The starting design is a 119-residue nanobody that sits across strands and a helix of its target, a bacterial putative Se/S carrier protein-like domain-containing protein.

Target: MTEYGVILFHTTSSVMRAEKLLTKADHTVKLIPTPRQFSSDCGIALRFDWSQYEQVKLVLDEARIETDAIHFLDTKRV

Starting nanobody: QVQLQESGGGLVQAGGSLRLSCAASGSTSGIAVYGWYRQAPGKLRELVAAISDDGGTIYADSVKGRFTISRDNAKNTVYLQMNSLKAEDTAVYYCNALSMTPRGDGDYWGQGTQVTVSS

The two are predicted to dock like this:
Amino acid sequence: MTEYGVILFHTTSSVMRAEKLLTKADHTVKLIPTPRQFSSDCGIALRFDWSQYEQVKLVLDEARIETDAIHFLDTKRV
Amino acid sequence: QVQLQESGGGLVQAGGSLRLSCAASGSTSGIAVYGWYRQAPGKLRELVAAISDDGGTIYADSVKGRFTISRDNAKNTVYLQMNSLKAEDTAVYYCNALSMTPRGDGDYWGQGTQVTVSS
């Protein structure tokens, strides 16, 4: 059973950089519309496997990619 | 349940233009994001551009200012207008759709269309 998180960004450039780096590091990510319960500056976000939170955070920190927020996704709000 | 068919690829000289189309059929009402990806021989597939159902767009840095993604909801079709083409744009281009519905999500891919840019 996969639980997800979402990464929100301030810019579309950061989304693209993050998607590229996380994919190269063999983390499964998906581009999704920013979930309606959140707001963000660019309208597109990255969904990731929540079990990989620490590894994903490390990749973003090492690349100095600024994020707006990282949230656990509640799957009951489909 | 979503089928994607790309078209518009071909051989073009550097500096030229092509417009790729991706027609979606089947259960298309749940599509939240369309994306264009490309893969050159010996390289990983990379995201080129994406467009969300509310009109937000993103572009890879290598194509900003040259490529434009758009969608026509009446035709269930997404386009990639490619201008000022370069040899490094040579790749197979794939259409991708992420469907998000109350019954679950779906990730669908087309079979790809070859774009070859000659110098």

Numbering runs sequentially along each chain, with no antibody scheme. The binder's A32 and V33 (CDR1), S52 and I58 (CDR2), L98 and M100 (CDR3) and framework L47 cover a largely hydrophobic patch around target M16, L31, I32, P33 and I44. In CDR3, D105 and D107 form salt bridges with target R47 and K30, respectively. All structures and binding effects here are predicted by computer, not measured in a lab.

What happens to binding when the nanobody carries L98F? In the incumbent, the best design so far, L98 rests on target I32.

Result: Binding probably deteriorates. The mutant has no reliable pose, so contacts cannot explain why.

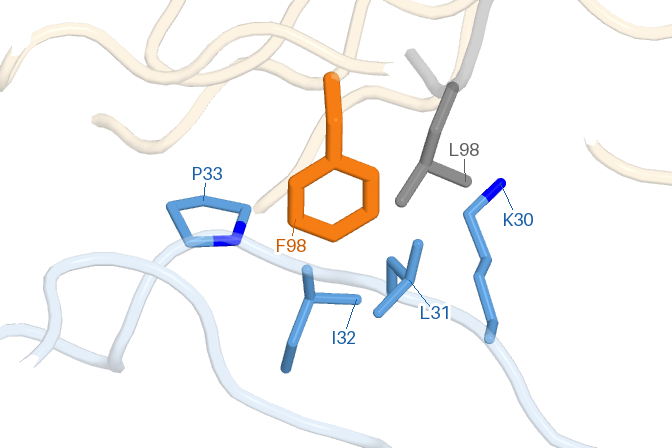
L98F beside target K30, L31, I32 and P33, with the old side chain gray, the new one orange and target residues blue. Dashes in these pictures mark polar contacts in a single prediction; some don't hold up in repeat predictions, and the text doesn't count them.

Good or bad for binding: G56Y? This CDR2 glycine only grazes target I44.

Result: Bad, by prediction. With no dependable placement for the mutant, the cause stays open.

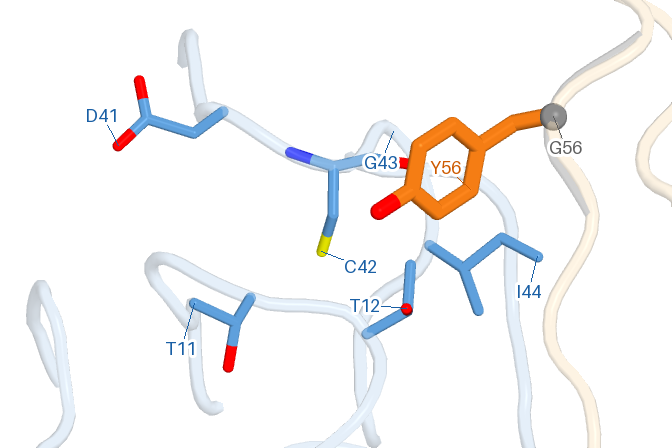
G56Y overlaid on the earlier pose, near target C42, G43 and I44.

Is binding enhanced by combining G56I, I58L and M100F? G56 skims target I44, I58 nestles against target T12, M16, L31 and I44, and M100 meets target I32.

Result: No, predicted binding is diminished. The pose is uncertain. Reshaping two packing residues may spoil the fit, but no single edit can be blamed.

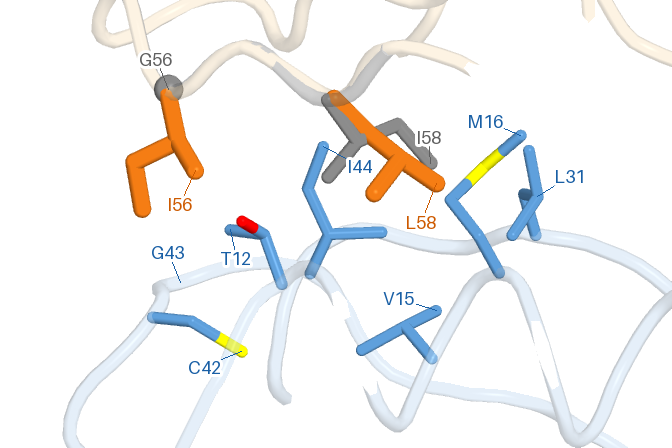
I58L and G56I on the earlier pose, near target T12, M16, L31 and I44.

Are A32K, D53L and D107Q together harmful or helpful to the complex? A32 leans on target P33, D53 in CDR2 brushes that same proline, and D107 pairs with target K30.

Result: Harmful, as modelled. No clear pose emerges, and losing the salt bridge is one plausible cause among the three changes.

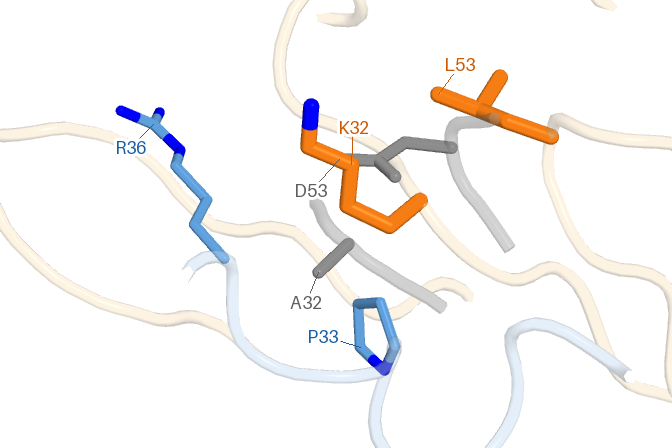
A32K and D53L beside target P33 and R36.

Does the D53N mutant outperform the incumbent? The aspartate makes only glancing contact with target P33.

Result: No, predicted performance is on par. The charge may matter little, though the mutant's pose is uncertain. The incumbent stays.

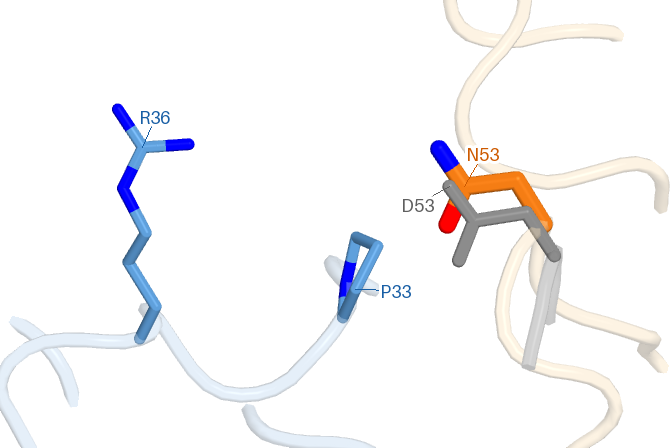
D53N beside target P33 and R36.

What happens to binding with M100I? The methionine lies against target I32.

Result: Binding probably deteriorates. There is no trustworthy pose, but branched isoleucine may fit less easily than flexible methionine.

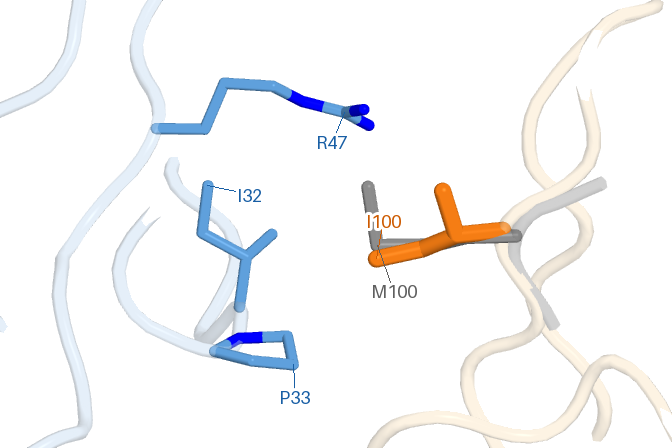
M100I on the earlier pose, near target I32, P33 and R47.

Good or bad for binding: S52D, D53E and D105F together? S52 contacts target I44, D53 grazes target P33, and D105 pairs with target R47.

Result: Bad, the prediction says. The binder finds no settled position. Putting a charge beside target I44 could be costly, though the edits cannot be separated.

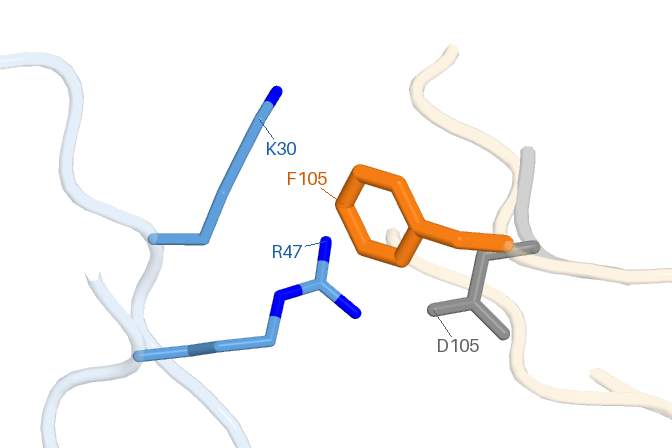
D105F on the earlier pose, near target K30 and R47.

Is binding enhanced by A32I, V33A and P102T? A32 touches target P33, V33 spans target L31, I32 and P33, and P102 in CDR3 has no lasting contact.

Result: No, it is expected to diminish. The pose is unresolved, although shrinking V33 may sacrifice central hydrophobic packing.

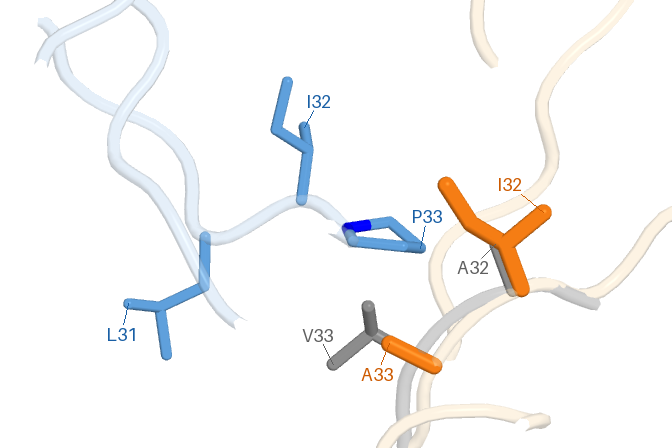
V33A and A32I on the earlier pose, near target L31, I32 and P33.

Is the combination of V33F, I58Y and Y59F harmful or helpful? V33 covers target L31 through P33, I58 meets target T12, M16, L31 and I44, and neighboring Y59 just reaches target M16.

Result: Harmful, by prediction. No convincing pose appears, perhaps because rings at 33 and 58 crowd sites suited to smaller side chains.

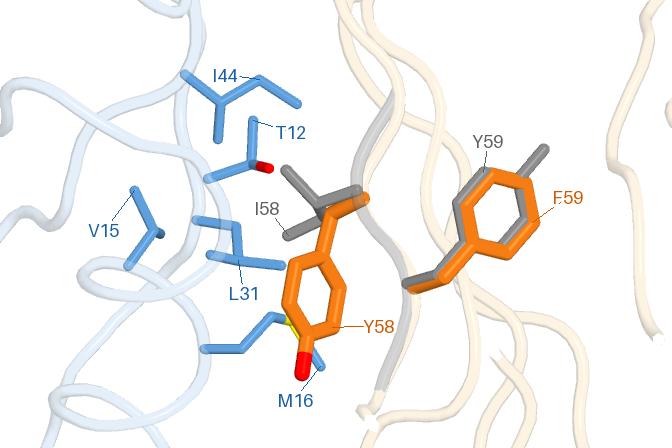
I58Y and Y59F on the earlier pose, near target T12, M16, L31 and I44.

Does a mutant with S52R, D54R and L98F outperform the incumbent? S52 lies on target I44, D54 in CDR2 has no consistent partner, and L98 touches target I32.

Result: No, it is predicted to underperform. Without a reliable pose, contacts offer no explanation. The starting design remains the incumbent.

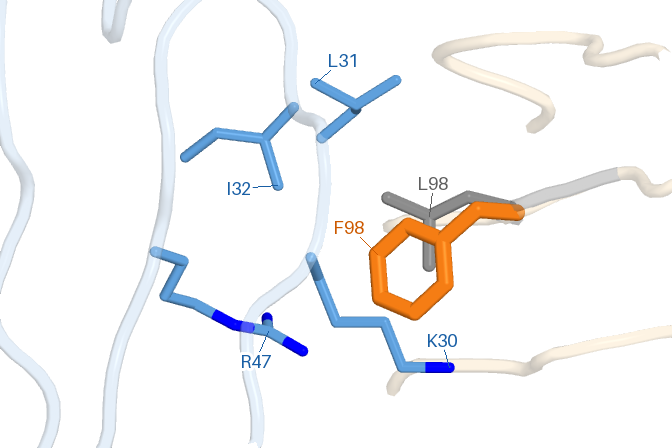
L98F on the earlier pose, near target K30, L31, I32 and R47.

What happens to binding with D54R, G56Y and L98F? D54 lacks a stable contact, G56 skims target I44, and L98 rests on target I32.

Result: Predicted binding improves greatly, and all three edits carry forward. Y56 lies over target C42, G43 and I44, while F98 reaches target K30, I32 and R47. R54 packs against target R36 despite their shared positive charge.

The rings plausibly bury more surface, yet each fared worse alone, so the gain seems to depend on the combination. D54R is never tested by itself.

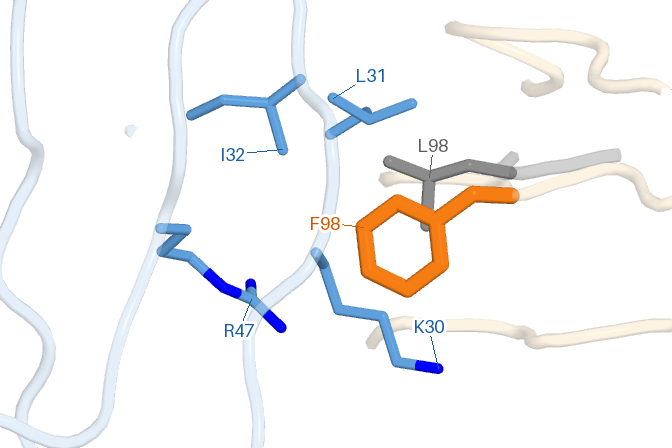
L98F among target K30, L31, I32 and R47.

Good or bad for binding: S52I? In the new incumbent, this serine sits against target P33 and I44.

Result: Very bad, as computed. The pose is no longer dependable. Mutants containing aspartate or arginine here also lost ground, suggesting there is room only for a small residue.

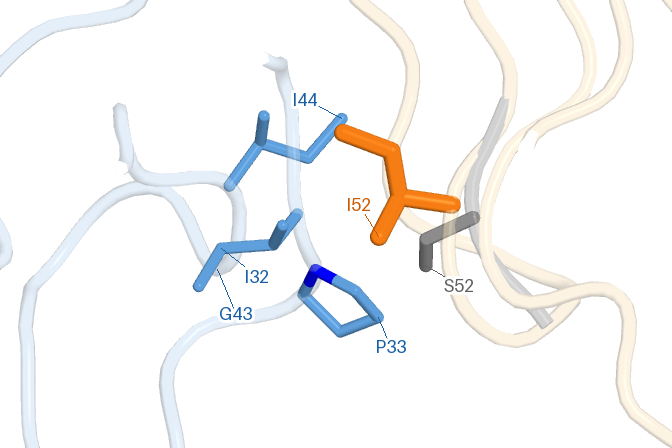
S52I on the earlier pose, near target I32, P33, G43 and I44.

Is binding enhanced by D105L? The aspartate forms a salt bridge with target R47.

Result: Yes, greatly enhanced in the prediction, and this mutant becomes the incumbent. L105 settles against target Y4, and binder N96 gains a hydrogen bond to target K30. Water competes for exposed charges, so nonpolar contact with a ring may be worth more than the old bridge. The new hydrogen bond may also contribute.

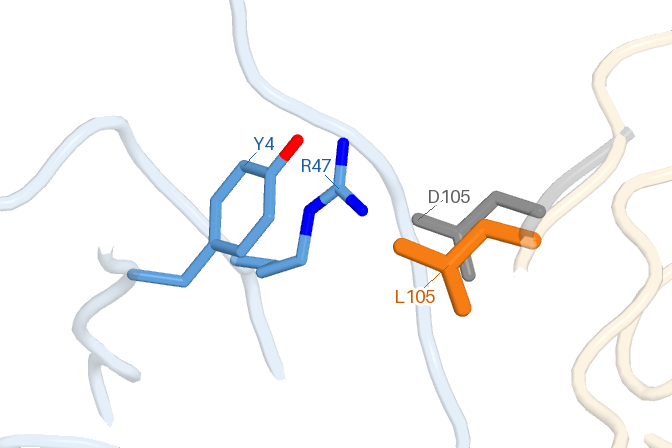
D105L beside target Y4 and R47.

Is Y56F harmful or helpful to the complex? The tyrosine now covers target G43 and I44.

Result: Neither; it is modelled as roughly neutral, and Y56 stays. Phenylalanine keeps both contacts, suggesting that the hydroxyl adds little.

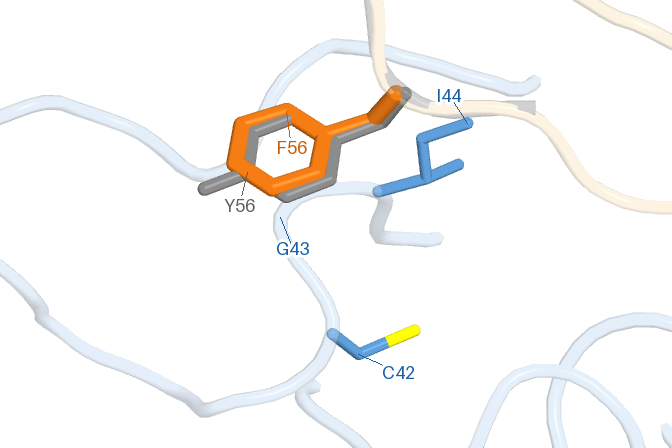
Y56F beside target C42, G43 and I44.

Does the D107L mutant outperform the incumbent? D107 makes a salt bridge with target K30.

Result: No, it is predicted to underperform by a wide margin. The pose becomes unreliable. This charge pair appears to anchor CDR3, even though the same substitution helped at 105.

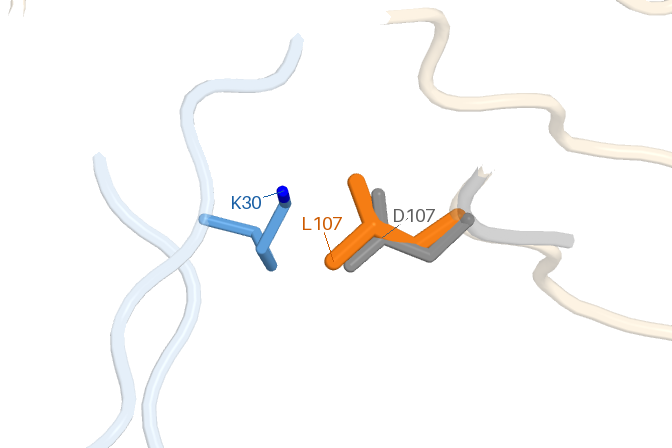
D107L on the earlier pose, near target K30.

What happens to binding with Y56G? This restores the original glycine where the ring meets target G43 and I44.

Result: Binding probably deteriorates, so Y56 is kept. Glycine scarcely reaches target I44, which suggests that the ring supplies useful packing in this background.

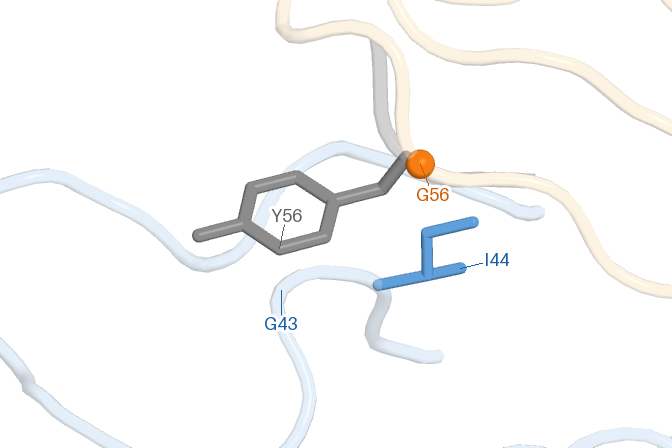
Y56G beside target G43 and I44.

The best design overall carries D54R, G56Y, L98F and D105L. It is predicted to bind far better than the start, with a confidently modelled interface.

Final nanobody: QVQLQESGGGLVQAGGSLRLSCAASGSTSGIAVYGWYRQAPGKLRELVAAISDRGYTIYADSVKGRFTISRDNAKNTVYLQMNSLKAEDTAVYYCNAFSMTPRGLGDYWGQGTQVTVSS

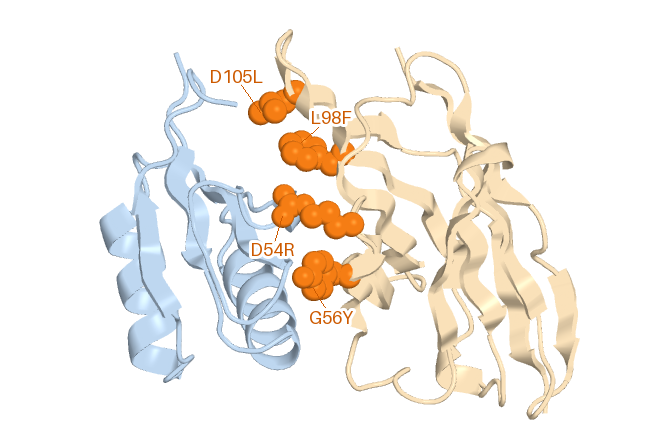
The final complex, with the target pale blue, the binder pale orange and side chains that differ from the start as orange spheres.

Against this target, the predictions favor broad nonpolar coverage. Binder A32, V33 and M100 cover the target's L31 to P33 stretch, while binder L47 and I58 meet the helix around target M16. They also favor leucine at 105 against target Y4, and an aromatic ring at 56 together with F98 and R54. In the final model, R54 hydrogen-bonds to the backbone of target T34, which may offset its closeness to the like charge of target R36. Target K30 appears to want polar partners, supplied by binder D107 and N96.

The predictions argue against enlarging S52, removing the charge at 107 or putting isoleucine at 100. Less certainly, since those edits came in groups, they discourage reshaping V33 and I58. The rings at 56 and 98 are favored only in combination, as neither helps the starting design alone.